# Nanobody swaps against a RelE-family toxin

The target is the RelE-family toxin component of a Lentilactobacillus toxin-antitoxin system.

Target sequence: MLPINPELKFVFPKPFNRLWHHLGLTDSDKSNLAAYISEYYQNAPINSRTNGFPGNLIQGTGGAIKLRFEQESSHRGKSGSYRIIYFTLVQETVYFLTIYAKKDQANLTDEQKQKIQQTIHHLRHNYRSPKE

Starting nanobody, numbered sequentially along the chain: QGQLVESGGGLVQPGGSLRLSCADAGSTFNVLWTAWYRQAPGKERELVARIESNGGTNYADFVKGRFTISRDNAKSTLYLQMNSLKPEDTAMYYCARLDEEDDVMTLYWGQGTRVTVSA

In silico complex, binder last:
């Protein structure tokens, strides 16, 4: 059973932020992403393969999840479709790994999956919150 | 733990009004937005209204102009003015806040205040 009012943390590492901004995504888009994940988690069934988090598990990564993300229309006049790669740590922490535009890439390469697997393994054993 | 405390819920007749308050004492982070959500028994929790730090607002379609979200920054208090209440508005109402510090966003919830709309 999921906690009634879980405190979720969303970690946006600097490499992810560089990609985010390079793709033209905004801080408002980032807060919309956090809101979406939070709303999904509040309503998700307990026994999902992703422990209530949205998206699909990526084989060969040790727990990475691929999430479709659609940018809302901006004053710049165009919206885009993206794939966000993230995973979850204990204590309901969402850690963002990478992002790519759907138009640029359909799936992760095997090399990307290996790097993600190594990163997840390292983080599961060594991660500490930035405030700690 | 929760630094958000809701109040103002209660029993009201259809067509009536209530004003919900959410005291947000102790926020020390950059607040990105604050919001009201609701959850009726056996139903999914859903956004009612959100107000961003710049004052921008977003309302769920079911609000249809009946509710108004506002924030008094001097009092660190979020409000929801609910008018023309209907039985389907019966739910537990939750305050939520999304903060950011460094590269981490954190979502906080209040414990909720109950609104019952019945004849």
């Amino acid at each position: 059973m999921l906690p009634i009012n879980p405190e979720l943390k969303f970690v946006f590492p600097k490499p992810f932020n560089r990609l985010w901004h390079h793709l033209g995504l905004t801080d408002s888009d980032k807060s919309n992403l956090a809101a979406y994940i939070s709303e999904y988690y509040q309503n998700a069934p307990i026994n999902s393969r992703t422990n209530g988090f949205p998206g699909n598990l990526i084989q060969g990564t040790g727990g990475a999840i691929k999430l479709r993300f659609e940018q809302e229309s901006s004053h710049r006049g165009k919206s885009g479709s993206y794939r966000i790669i993230y995973f979850t740590l204990v204590q309901e922490t969402v850690y963002f790994l990478t992002i790519y535009a759907k138009k640029d890439q359909a799936n992760l390469t095997d090399e990307q999956k290996q790097k993600i697997q190594q990163t997840i393994h390292h983080l599961r054993h060594n991660y500490r919150s930035p405030k700690e | 733990q929760g630094q958000l405390v809701e109040s103002g819920g209660g029993l009201v007749q259809p067509g009536g009004s209530l004003r919900l308050s959410c005291a947000d004492a102790g926020s020390t982070f950059n607040v990105l937005w604050t919001a009201w959500y609701r959850q009726a028994p056996g139903k999914e929790r859903e956004l009612v209204a959100r107000i961003e730090s710049n004052g921008g607002t977003n309302y769920a379609d079911f609000v249809k102009g009946r509710f108004t979200i506002s924030r008094d920054n001097a009092k660190s208090t979020l409000y929801l003015q609910m008018n023309s209440l209907k039985p389907e508005d019966t739910a537990m109402y939750y305050c939520a806040r999304l903060d950011e510090e460094d590269d981490v966003m954190t979502l906080y919830w209040g414990q909720g205040t109950r609104v019952t709309v019945s004849a």

Every structure and outcome here comes from computation, and none from measurement.

## 1. E101M and Y108W

Q: In the binder's CDR3, E101 grazes target K131 and Y108 rests against target E7. What do E101M and Y108W together do to the predicted interaction?

A: They loosen it, so the starting design remains our reference. Both positions keep their partners, but binder R45 and W109 lose contacts with target Q42. Neither swap can be blamed alone.

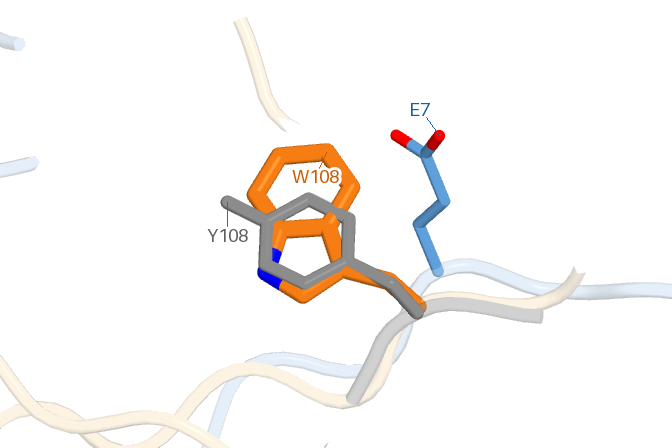
Y108W beside target E7, with the old side chain gray, the new one orange and target residues blue. These views use one predicted model apiece and draw its polar contacts as dashes; the text counts only contacts that most of the models share.

## 2. E100R

Q: Binder E100, in CDR3, has no steady target partner. Does E100R cost us any predicted binding?

A: No, it gains binding in the model and becomes the reference. R100 forms a salt bridge with target D27, which probably outweighs the like charge of nearby target K30.

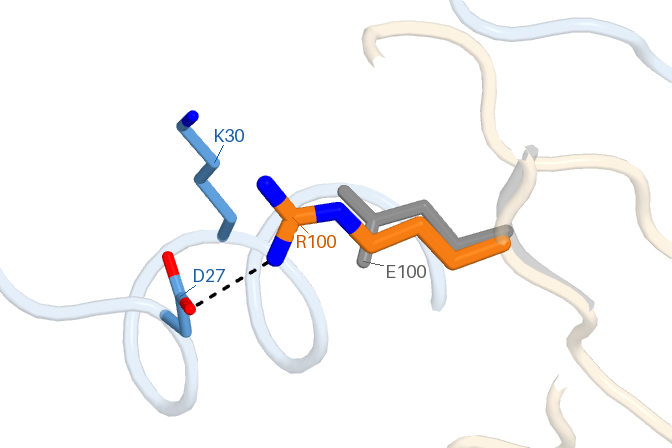
E100R with target D27 and K30.

## 3. R50L

Q: Binder R50, in CDR2, only brushes target N32 and A35. Would R50L make a stronger or a weaker candidate?

A: Far weaker, by prediction. The mutant has no reliable placement on the target, suggesting that R50 matters more than its light contacts imply.

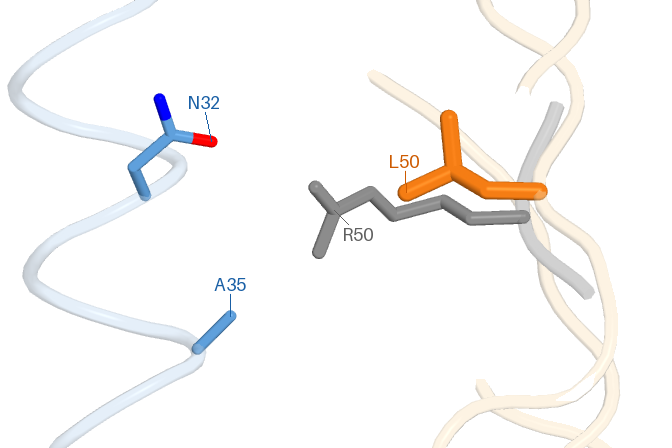
R50L with target N32 and A35.

## 4. R50T

Q: R50T puts a small polar residue at that same binder position, near target N32 and A35. What happens to the interaction?

A: It is predicted to loosen greatly. T50 finds no steady partner, and binder R45 stops packing against target Q42. Polarity alone apparently cannot replace arginine.

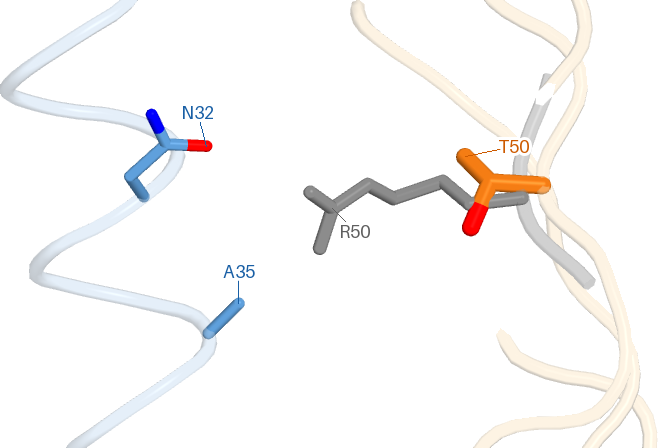
R50T with target N32 and A35.

## 5. F29S

Q: Binder F29, in CDR1, makes no lasting target contact in the reference. Does F29S cost us anything?

A: No, predicted binding roughly holds, and the reference stands. S29 is equally unengaged, which may explain the tolerance, although binder Y94 loses its packing against target N5.

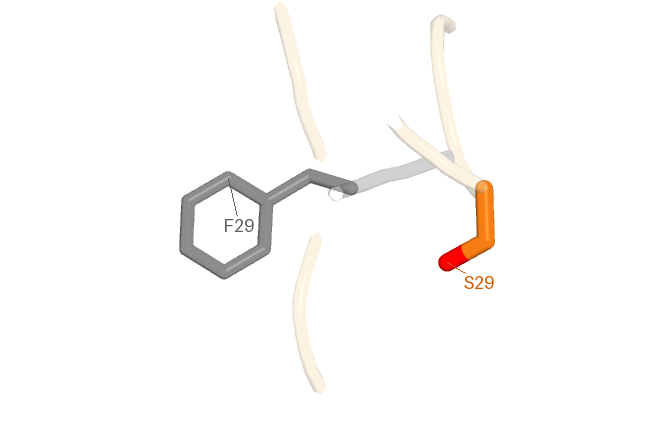
F29S, with the old binder laid onto the new pose and no target residue close enough to draw.

## 6. W33V

Q: Binder W33, in CDR1, lies against target A35, on a helix. Is the W33V mutant a stronger or a weaker prospect?

A: Much weaker, in the model. V33 meets target S31 instead, while binder Y37 and R50 pick up target A35 and S28. Framework contacts with target E39, Q42 and N43 are lost, so the large ring may help seat the whole binder.

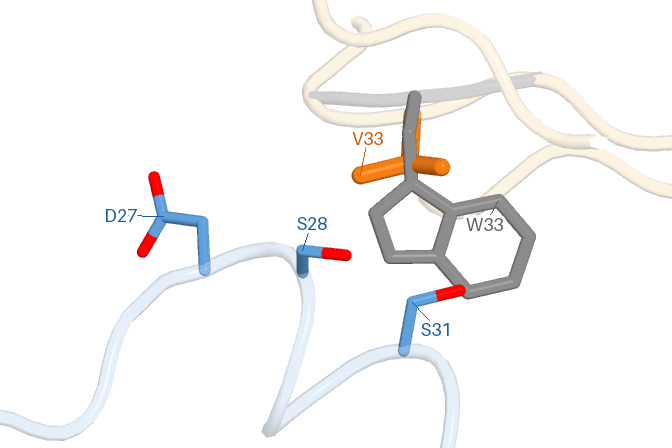
W33V with target D27, S28 and S31, the old binder laid onto the new pose.

## 7. R50I

Q: Return to binder R50, which skims target N32 and A35. What does R50I do to the interaction?

A: The modelled interaction loosens sharply. I50 has no stable contact, and binder Y94 comes off target N5. Leucine, threonine and isoleucine all lack arginine's reach and charge, either of which may matter here.

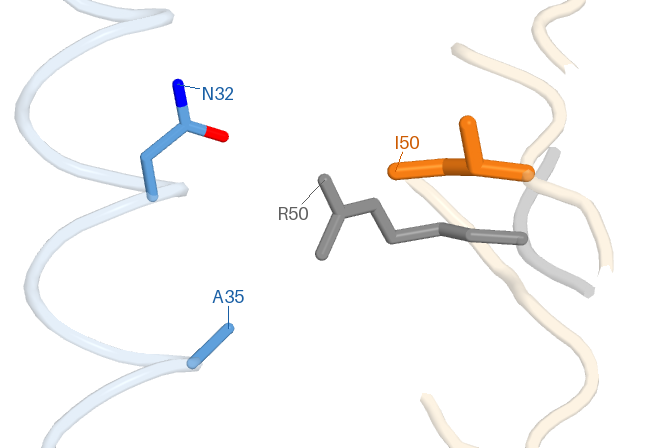
R50I with target N32 and A35.

## 8. M105R

Q: Binder M105, in CDR3, hydrogen-bonds backbone to backbone with target F10 and nestles against target F10, F12 and K30. Does M105R carry a cost?

A: Yes, a large predicted loss, with no convincing bound arrangement. A positive charge probably fits poorly between aromatic rings and a lysine.

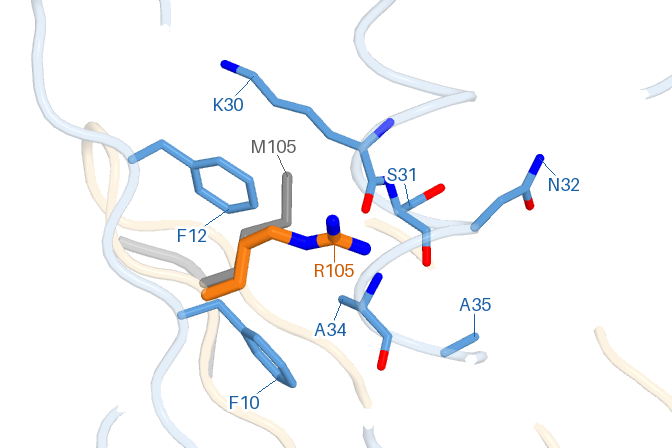
M105R laid onto the earlier pose, with target residues including F10, F12 and K30.

## 9. R100Y

Q: Binder R100 pairs with target D27, close to target K30. Would R100Y give a stronger or a weaker candidate?

A: Weaker, the prediction says. Y100 packs against both and hydrogen-bonds to K30, but the salt bridge goes, as does binder R45's packing against target Q42. Charge pairing seems worth more here than added packing.

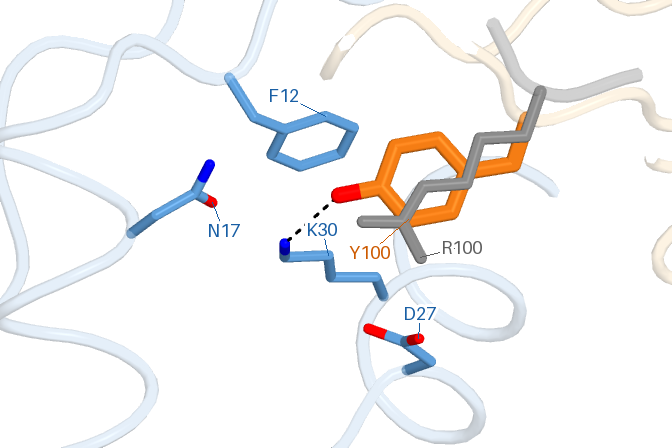
R100Y with target F12, N17, D27 and K30.

## 10. L107V

Q: Binder L107, in CDR3, shares a backbone hydrogen bond with target L8, on a strand. What does L107V do to the interaction?

A: It tightens the predicted interaction, and this mutant becomes the reference. V107 keeps the bond and adds packing against target S38. Binder L32 and W33 gain contacts with target S31, while binder R45 and Y94 lose some packing. Valine's smaller size and preference for strands may improve the fit.

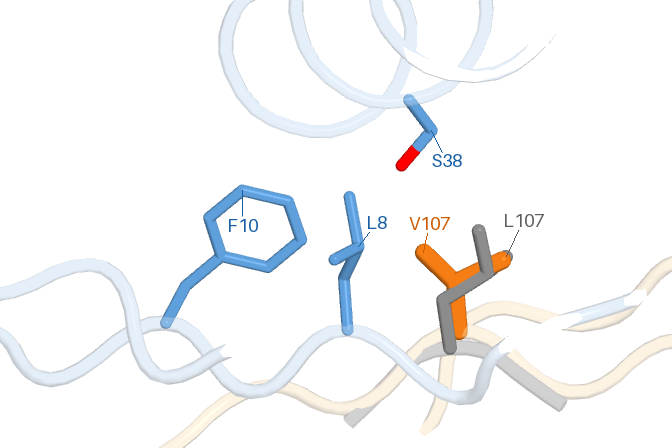
L107V with target L8, F10 and S38.

## 11. D103G and T106V

Q: In CDR3, binder D103 pairs its backbone with target F12 and hydrogen-bonds to target N17, while binder T106 grazes target E7, L8 and K9. Do D103G and T106V cost us anything?

A: Yes, predicted binding falls steeply. G103 loses both bonds and merely brushes target F12, and binder L32 leaves target S31. Binder V106 and V104 gain packing against target K9 and V11. Losing aspartate's bonds is a plausible cause, though neither swap is tested alone.

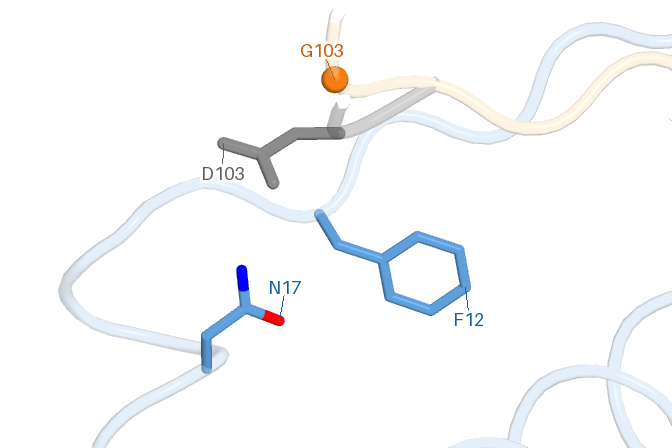
D103G with target F12 and N17.

## 12. E52R and R100K

Q: Binder E52, in CDR2, lightly touches target S31 and N32, and binder R100 forms a salt bridge with target D27. Would E52R with R100K be stronger or weaker?

A: Stronger, as computed, and both swaps enter the reference. R52 hydrogen-bonds to target S31 and N32, while K100 keeps the bridge without the close approach to target K30. Either change, or both, could explain the gain.

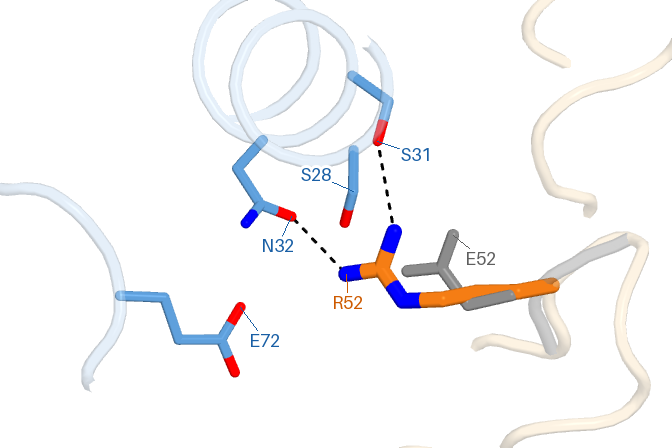
E52R with target S28, S31, N32 and E72.

## 13. D103N and M105P

Q: Binder D103 bonds with target F12 and N17 and now has a salt bridge to target K14. Binder M105 bonds with target F10 and leans on target F12 and K30. What do D103N and M105P do to the interaction?

A: They loosen it drastically in the model, leaving no dependable pose. Proline lacks the backbone NH used in strand pairing, and asparagine lacks aspartate's charge, so both are suspects.

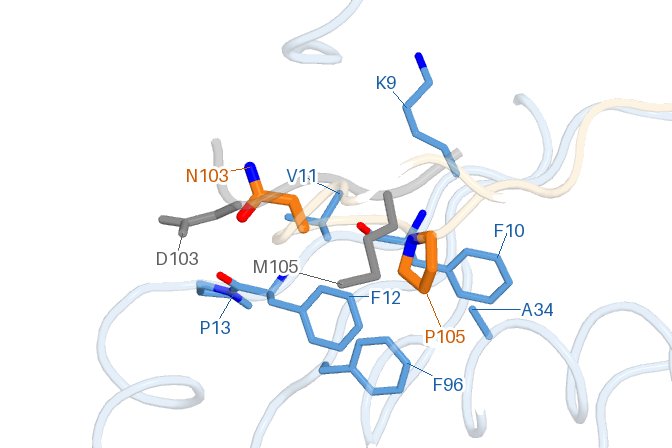
M105P and D103N laid onto the earlier pose, with target residues including F10, V11 and F12.

## 14. L98T

Q: Binder L98, in CDR3, sits against S31 and A34 on the target's helix. Is there a price for L98T?

A: Yes, a heavy one in predicted binding, and the mutant cannot be placed with confidence. Threonine is probably too short and polar to cover this patch.

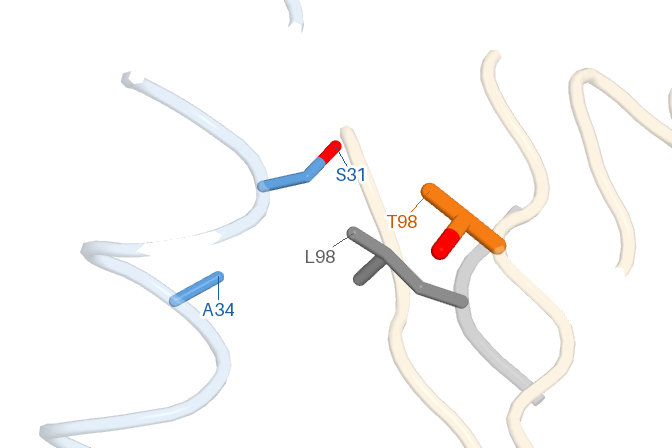
L98T with target S31 and A34.

## 15. R52K

Q: Binder R52 hydrogen-bonds to target S31 and N32. Would R52K make a stronger or a weaker candidate?

A: Neither; it is predicted to be about equivalent, so the reference keeps R52. K52 retains the bond to target N32 and gains a salt bridge with target E72, perhaps offsetting the lost bond to S31.

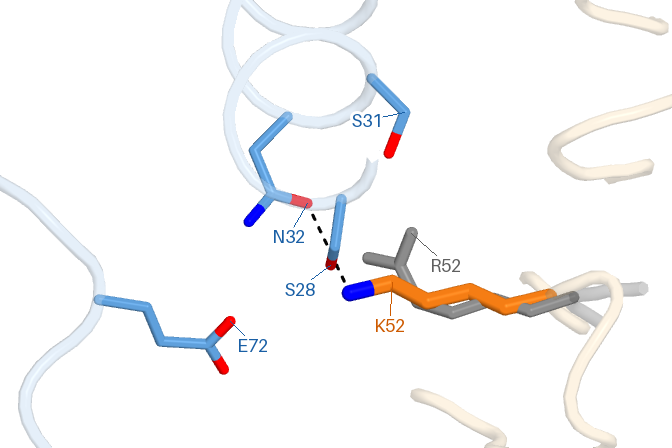
R52K with target S28, S31, N32 and E72.

## 16. D103F and V104F

Q: Binder D103 engages target F12, K14 and N17, while its neighbour V104 skims target K9, F10, V11 and P130. What do D103F and V104F do to the interaction?

A: They are expected to loosen it severely, and no trustworthy pose emerges. Phenylalanine cannot make aspartate's side-chain bonds, and the two rings may crowd the target's strand. Their separate effects are unknown.

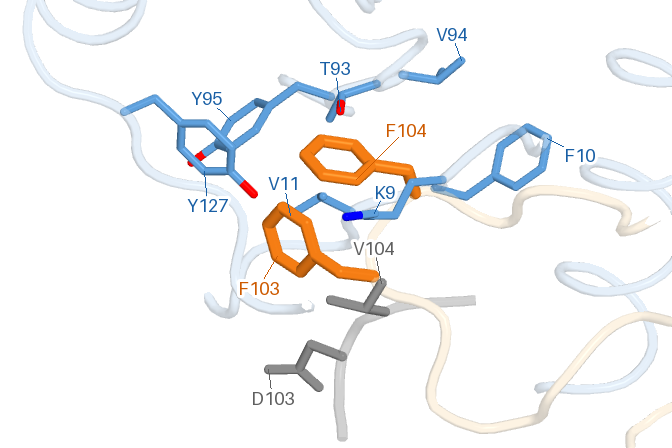
D103F and V104F laid onto the earlier pose, with target residues including K9, F10, V11 and Y95.

## 17. R52F and K100S

Q: Binder R52 bonds with target S31 and N32, and binder K100 pairs with target D27. Do R52F and K100S cost us anything?

A: Yes, much predicted binding is lost. F52 only grazes target S31, and S100 has no steady partner. The missing polar contacts probably account for this, in unknown shares.

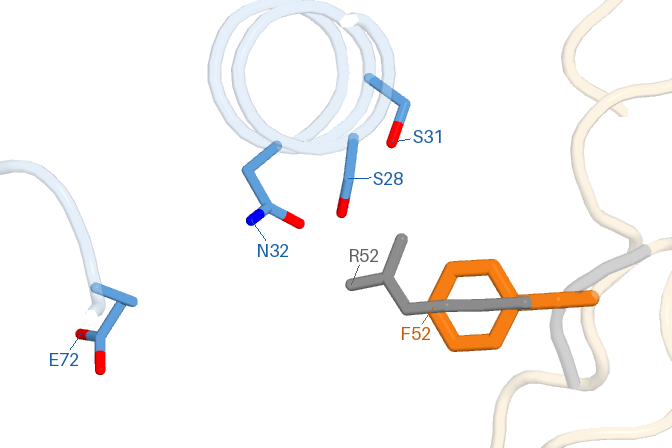
R52F with target S28, S31, N32 and E72.

## What this target wants from a binder

The best design is mutant 12, which differs from the start by E52R, E100K and L107V. It is predicted to be a far better binder than the start, with a confidently modelled interface.

Final sequence: QGQLVESGGGLVQPGGSLRLSCADAGSTFNVLWTAWYRQAPGKERELVARIRSNGGTNYADFVKGRFTISRDNAKSTLYLQMNSLKPEDTAMYYCARLDKEDDVMTVYWGQGTRVTVSA

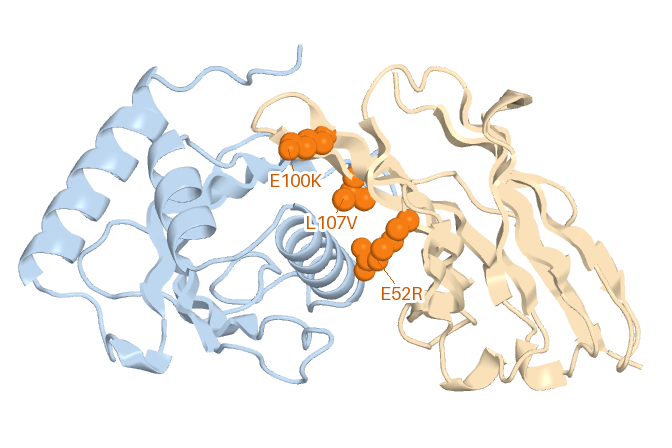
The whole final complex, with the target pale blue, the binder pale orange and the side chains that differ from the start as orange spheres.

The predictions favor a CDR3 that runs along the target's strand, with binder positions 103, 105 and 107 pairing backbones with target F12, F10 and L8. The favored design has aspartate at 103 for target K14 and N17, hydrophobic methionine at 105 against target F12 and K30, and compact valine at 107 by target S38.

Along the target's helix, they favor bulky hydrophobic binder residues W33 and L98, a positive charge at binder position 100 facing target D27, and arginine or lysine at 52 near target N32. Binder R50 outperforms every replacement tried and forms a salt bridge with target E39 in the final model. Framework residues, including Y37, R45 and W109, contact target E39, Q42 and N5, though no swap tests them.

The predictions argue against shrinking binder positions 33, 50 or 98, putting arginine at 105, or neutralizing 100. On the less direct evidence of paired swaps, they also discourage replacing D103 or putting proline at 105.